Student: How does a binder cover a greasy patch edged with positive charges? That is the problem posed by this site on the DUF5678 domain-containing protein from Lightbulbvirus.

The target sequence is: MKVYLSRYSNKDTYIKGFPDKKEVVVSMGEAVKLAREKIAETRGTTTFVGFKIHDLDENLKHSLPSY

The starting 94-residue minibinder is: SRLRDRAIRRLVRALGSGVDSRRSRRTIVAAGEVVARDLGESERETRRVARVLASPRFRRRFKSEIRELRRDGADDEDIAFVAVFSAMAVLLSQ

Tutor: It has to fit nonpolar side chains to the patch while leaving the charges with partners or water. All structures and binding changes here are computed, not measured.

Student: Binder L92, in helix 5, rests against target K11 and P65. Would L92→D count as affinity-maturing?

Tutor: No, predicted affinity erodes sharply. No reliable pose emerges, probably because a short, charged aspartate cannot replace leucine's nonpolar packing.

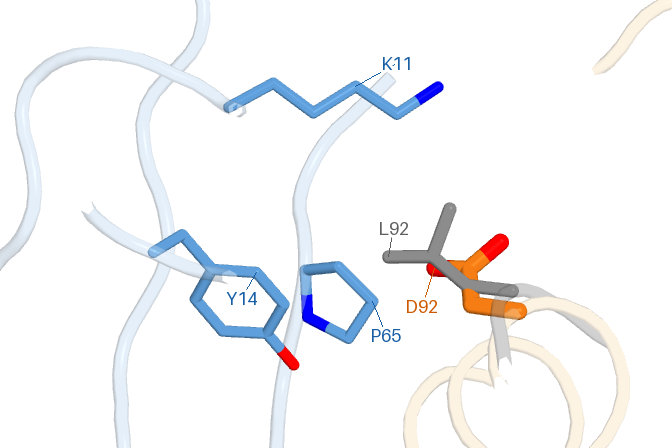
L92→D is overlaid on the parent's pose near target K11, Y14 and P65, with the old side chain gray, the new orange and target residues blue. Here and below, any dashes link polar atoms that lie close in one sampled model; the discussion ignores those that don't recur across predictions.

Student: Binder V82 nestles against target V32 and H62. Should I expect V82→M to boost binding?

Tutor: No, expect a steep decline. The binder's placement becomes uncertain; methionine may be too long for this space.

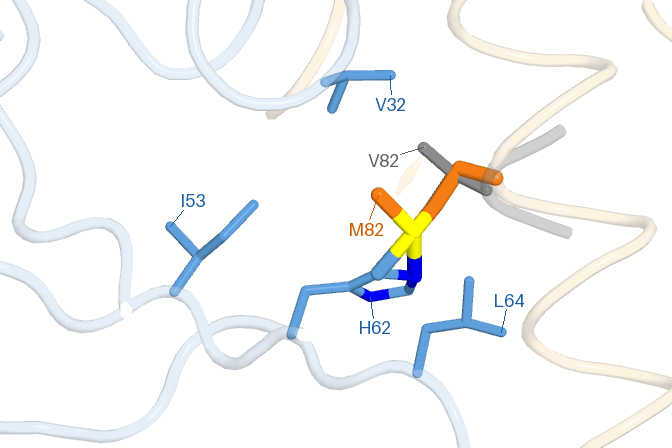
V82→M is shown with target V32, I53, H62 and L64.

Student: Binder F85 covers target I39, L64, P65 and S66. How does F85→I affect recognition?

Tutor: Predicted recognition suffers badly, with no dependable pose. Branched isoleucine presumably fits this surface less well than a flat ring.

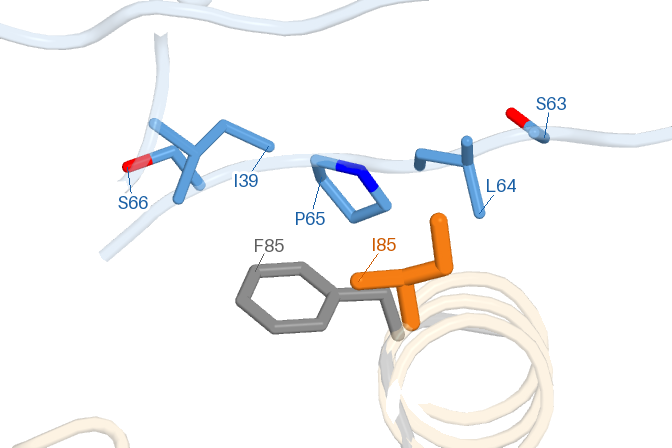
F85→I is overlaid on the parent's pose near target I39, L64 and P65.

Student: Binder D38, in helix 2, makes a backbone hydrogen bond to target R43. Does D38→S impair binding?

Tutor: No, predicted binding improves greatly, and this becomes the parent sequence. Serine has no steady target contact, but binder M88 gains a backbone hydrogen bond to target Y67, which binder L92 now touches too. Binder D72 loses its hydrogen bond to target M28, and binder F81 leaves target L64. The benefit seems indirect, perhaps a shift in seating.

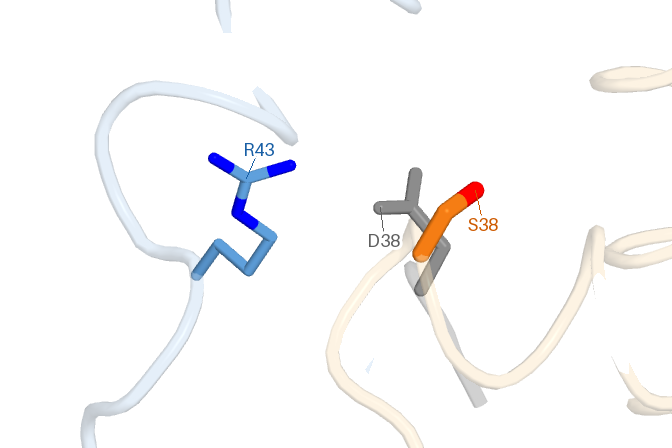
D38→S is shown with target R43.

Student: Binder L91 grazes target Y67. Does L91→Y bind less well than the parent sequence?

Tutor: Yes, far less well in the prediction. Tyrosine finds no lasting partner, binder M88 loses its new bond, and binder L92 loses a contact with target Y14. Leucine may help position this end of helix 5.

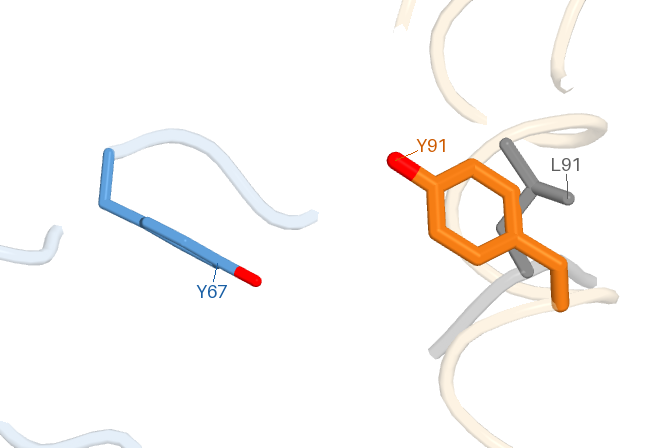
L91→Y is shown with target Y67.

Student: Binder E68, in helix 4, forms a salt bridge with target K61. Would E68→Y mature affinity?

Tutor: No, computed affinity falls steeply. There is no convincing pose, plausibly because neutral tyrosine cannot preserve the charge pair.

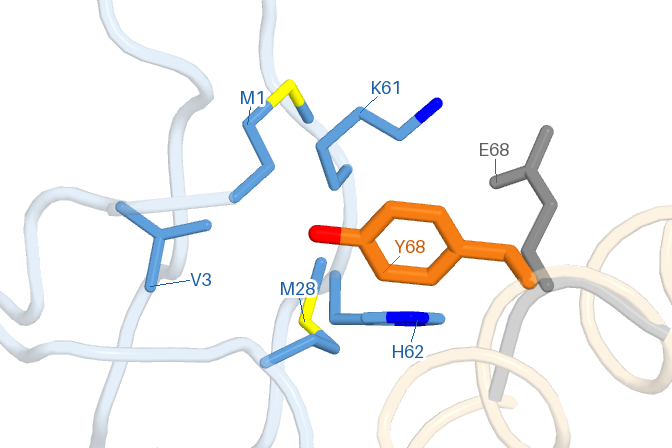
E68→Y is overlaid on the parent's pose near target M28, K61 and H62.

Student: Should I expect a boost from F85→S, replacing the binder's ring over target I39 and L64 through S66?

Tutor: No, expect a decline. Serine touches target L64 and hydrogen-bonds to the backbone of P65, perhaps partly offsetting the lost ring. Binder M88 loses its bond to target Y67, and binder L92 leaves target Y14.

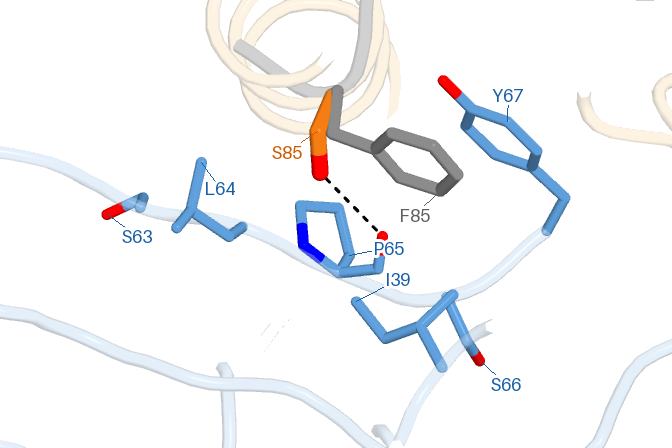
F85→S is shown with target I39, L64, P65 and Y67.

Student: What does E68→L, at the binder's salt bridge to target K61, do to recognition?

Tutor: Modelled recognition suffers severely, and the pose is unresolved. Leucine and tyrosine differ in shape but both lack charge, suggesting that the carboxylate matters.

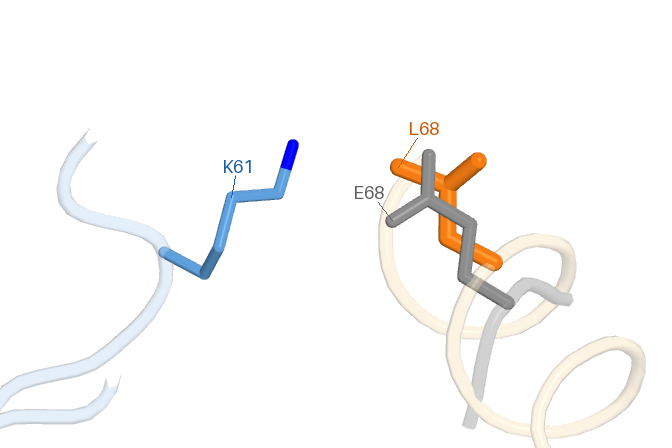
E68→L is shown with target K61.

Student: Binder L69 lightly brushes target M28, V32 and H62. Does L69→E impair binding?

Tutor: Yes, predicted binding is heavily impaired, with no trustworthy placement. A charge is probably costly in these largely nonpolar surroundings.

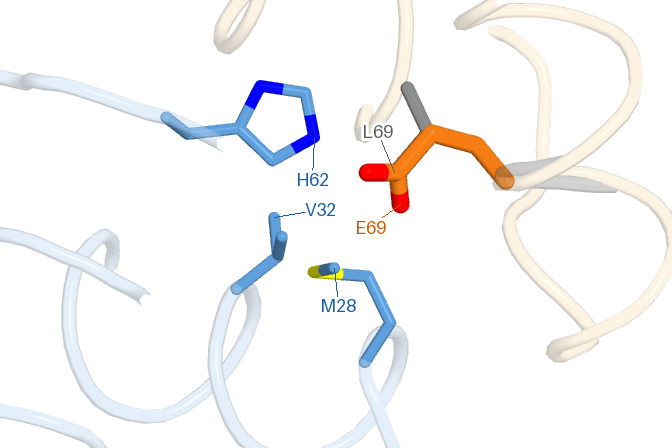
L69→E is overlaid on the parent's pose near target M28, V32 and H62.

Student: This round returns to binder L91, at the edge of target Y67. Does L91→V bind less well than the parent sequence?

Tutor: Yes, it is predicted to bind far less well. Valine makes no stable contact. Binder D72 regains its bond to target M28, but binder M88's bond to target Y67 and binder L92's contact with target Y14 disappear. Tyrosine causes the same losses, hinting that leucine's shape supports its neighbours.

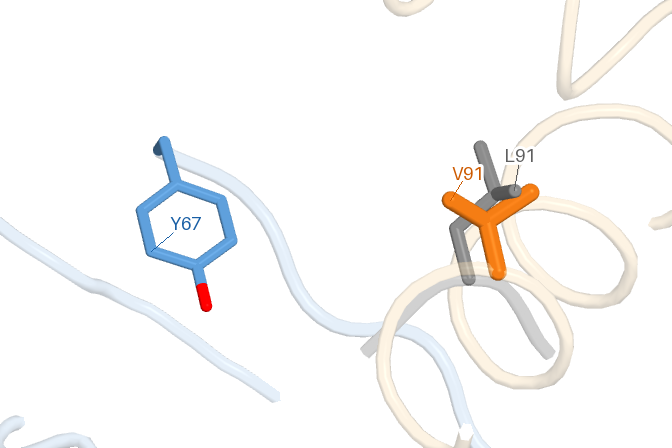
L91→V is shown with target Y67.

Student: Would F85→L, where the binder covers target I39 and L64 through S66, be affinity-maturing?

Tutor: No, expected affinity erodes greatly, and no clear pose remains. Being hydrophobic is apparently not enough here.

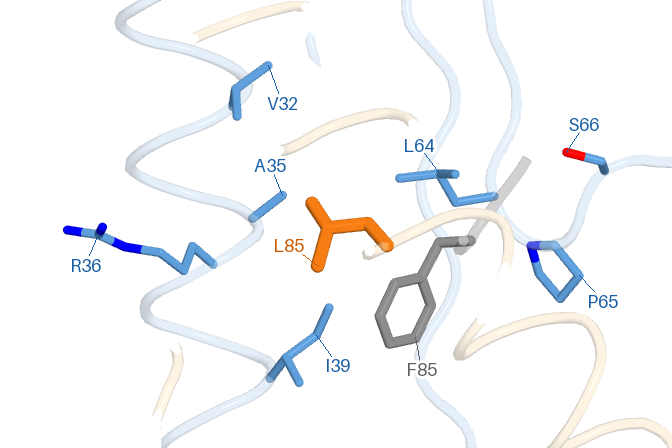
F85→L is shown with target I39, L64, P65 and S66.

Student: Binder E65, in helix 4, lies against target H62. Should I expect E65→S to boost binding?

Tutor: Yes, a boost is predicted, and the parent sequence now carries D38→S/E65→S. Serine only skims target H62. It may relieve crowding or avoid partly burying a charge, though the contacts alone do not explain the gain.

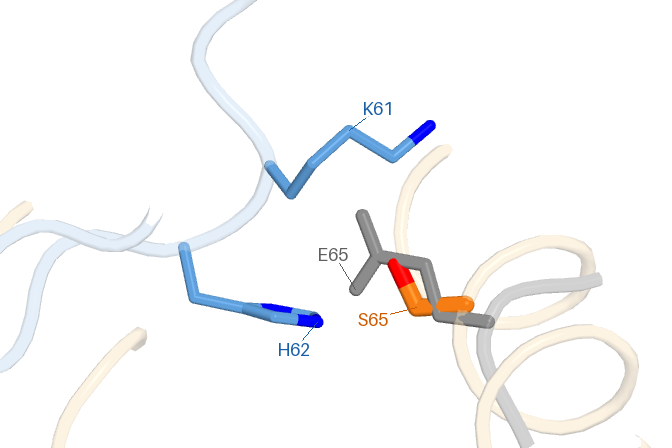
E65→S is shown with target K61 and H62.

Student: Binder L92 now sits among target K11, Y14, P65 and Y67. Could you help me understand how L92→Y affects recognition?

Tutor: Recognition is predicted to suffer greatly. Tyrosine keeps those partners except Y14, while binder M88 loses both its bond and its packing with target Y67. The larger ring may push this end out of place.

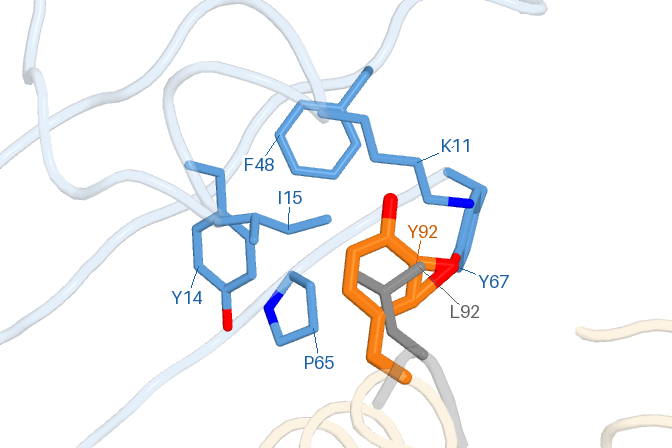
L92→Y is shown with target K11, Y14, P65 and Y67.

Student: Binder D72 leans on target M28. Does D72→L impair binding?

Tutor: Yes, severely in the prediction, leaving no credible pose. Leucine might seem suited to methionine, but aspartate can reach that residue's backbone in some variants, so the spot may need a polar group.

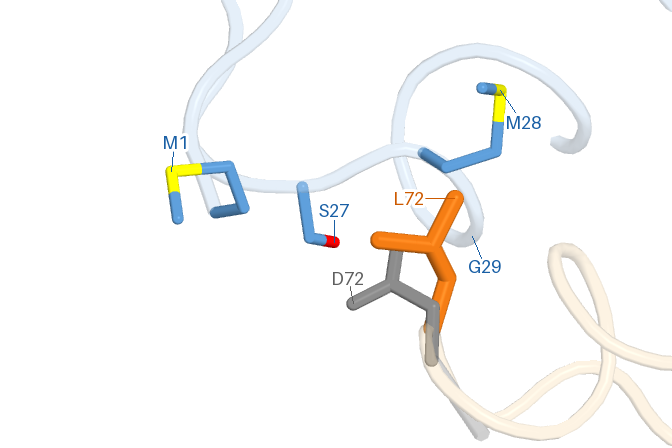
D72→L is overlaid on the parent's pose near target S27, M28 and G29.

Student: Binder L69 now presses on target H62. Does L69→F bind less well than the parent sequence?

Tutor: Yes, computed binding is much weaker. The ring contacts target M28, V32 and H62, but binder D72 leaves target M28, binder F81 leaves target A35, and binder M88 loses its hydrogen bond. Binder R4 also nears target R36, a like charge. Extra local packing seems to disturb the wider fit.

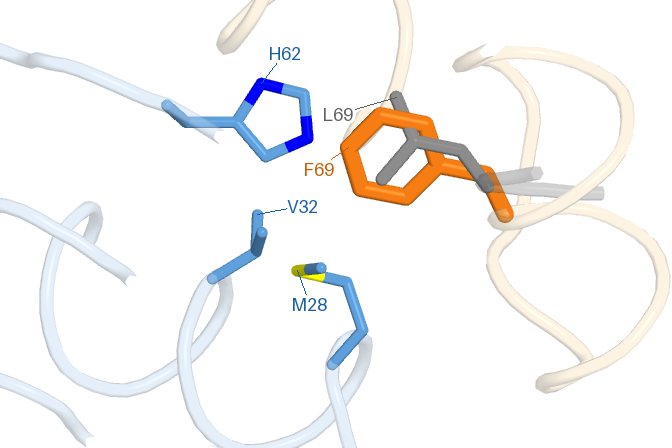
L69→F is shown with target M28, V32 and H62.

Student: Binder F85 now reaches target R43 as well as I39, L64, P65 and S66. Would F85→Y mature affinity?

Tutor: No, predicted affinity drops sharply. Tyrosine retains all but R43, and binder M88's bond to target Y67 disappears. Accommodating the hydroxyl may shift the helix.

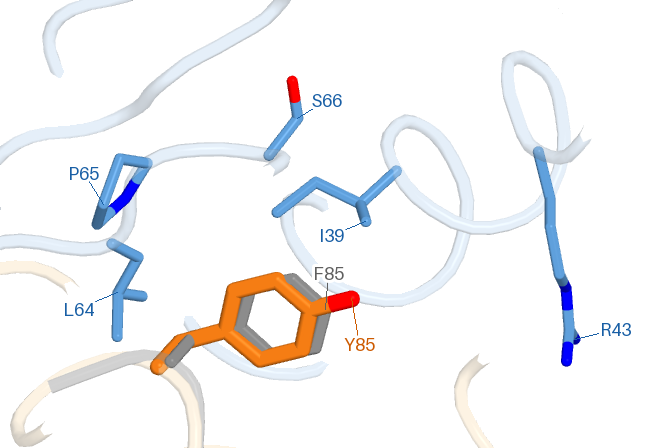
F85→Y is shown with target I39, R43, L64, P65 and S66.

Student: Binder F81 lies along target V32, A35, R36 and I39. Should I expect F81→W to boost binding?

Tutor: No, expect a large decline. Tryptophan trades target V32 for L64. Binder D72 and D78 lose their packing against target M28 and V32 respectively, binder M88 loses its bond, and binder R4 approaches target R36. The added bulk probably displaces the binder.

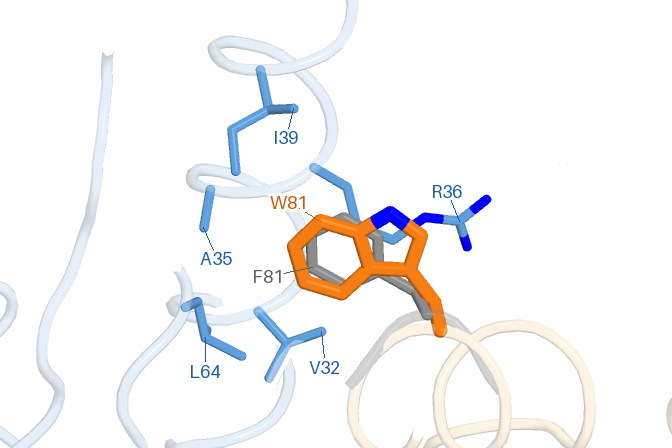
F81→W is shown with target V32, A35, R36, I39 and L64.

Student: How does V82→K, at the binder's contact with target V32 and H62, affect recognition?

Tutor: Modelled recognition suffers badly, without a settled pose. Like methionine, lysine is probably too long, and it adds positive charge to an already positive site.

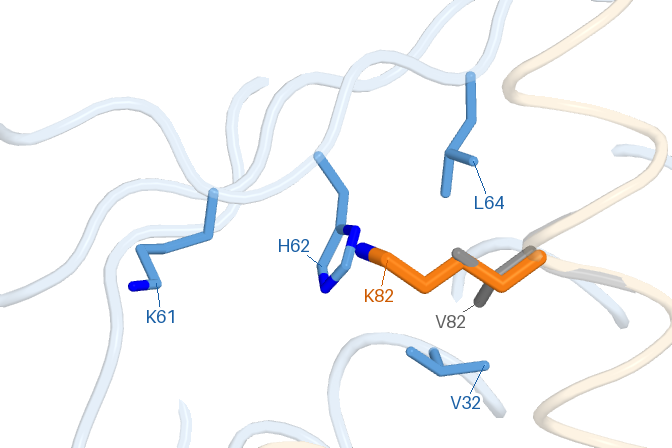
V82→K is overlaid on the parent's pose near target V32, K61, H62 and L64.

Student: Which design ranks highest overall?

Tutor: D38→S/E65→S, with a confidently modelled interface and far better predicted binding than the start.

Its sequence is: SRLRDRAIRRLVRALGSGVDSRRSRRTIVAAGEVVARSLGESERETRRVARVLASPRFRRRFKSSIRELRRDGADDEDIAFVAVFSAMAVLLSQ

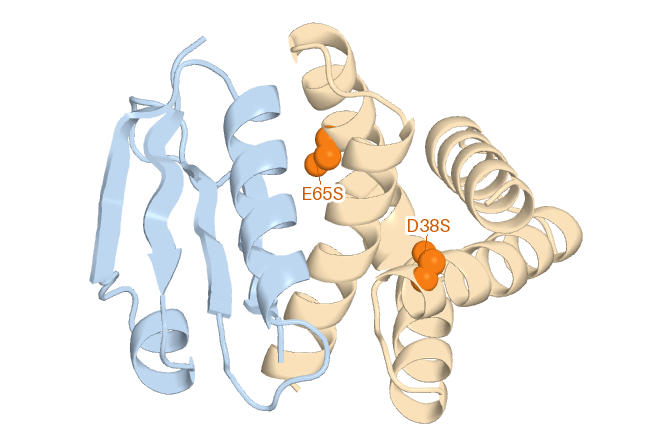
The final complex shows the target in pale blue and the binder in pale orange, with side chains that differ from the start as orange spheres.

Student: So what does this target want from a binder?

Tutor: The predictions favor a closely fitted nonpolar face on binder helix 5: phenylalanines at 81 and 85 around target I39, compact V82 against target V32 and H62, and L92 beside target Y14, P65 and Y67. Binder leucines 69 and 91 appear to support that fit, and binder M88's backbone bond to target Y67 accompanies the best designs.

Around that face, they favor acids: binder E68 for target K61 and binder D72 beside target M28. Binder E77 and D78 pair with target R36, D78 also with target K33, and binder E41 with target R43, though no round tests those pairs. At binder positions 38 and 65, serine is preferred to the starting acid.

They argue against putting charges on the nonpolar face, making binder 68 or 72 hydrophobic, trimming the ring at 85, or enlarging side chains that already fit.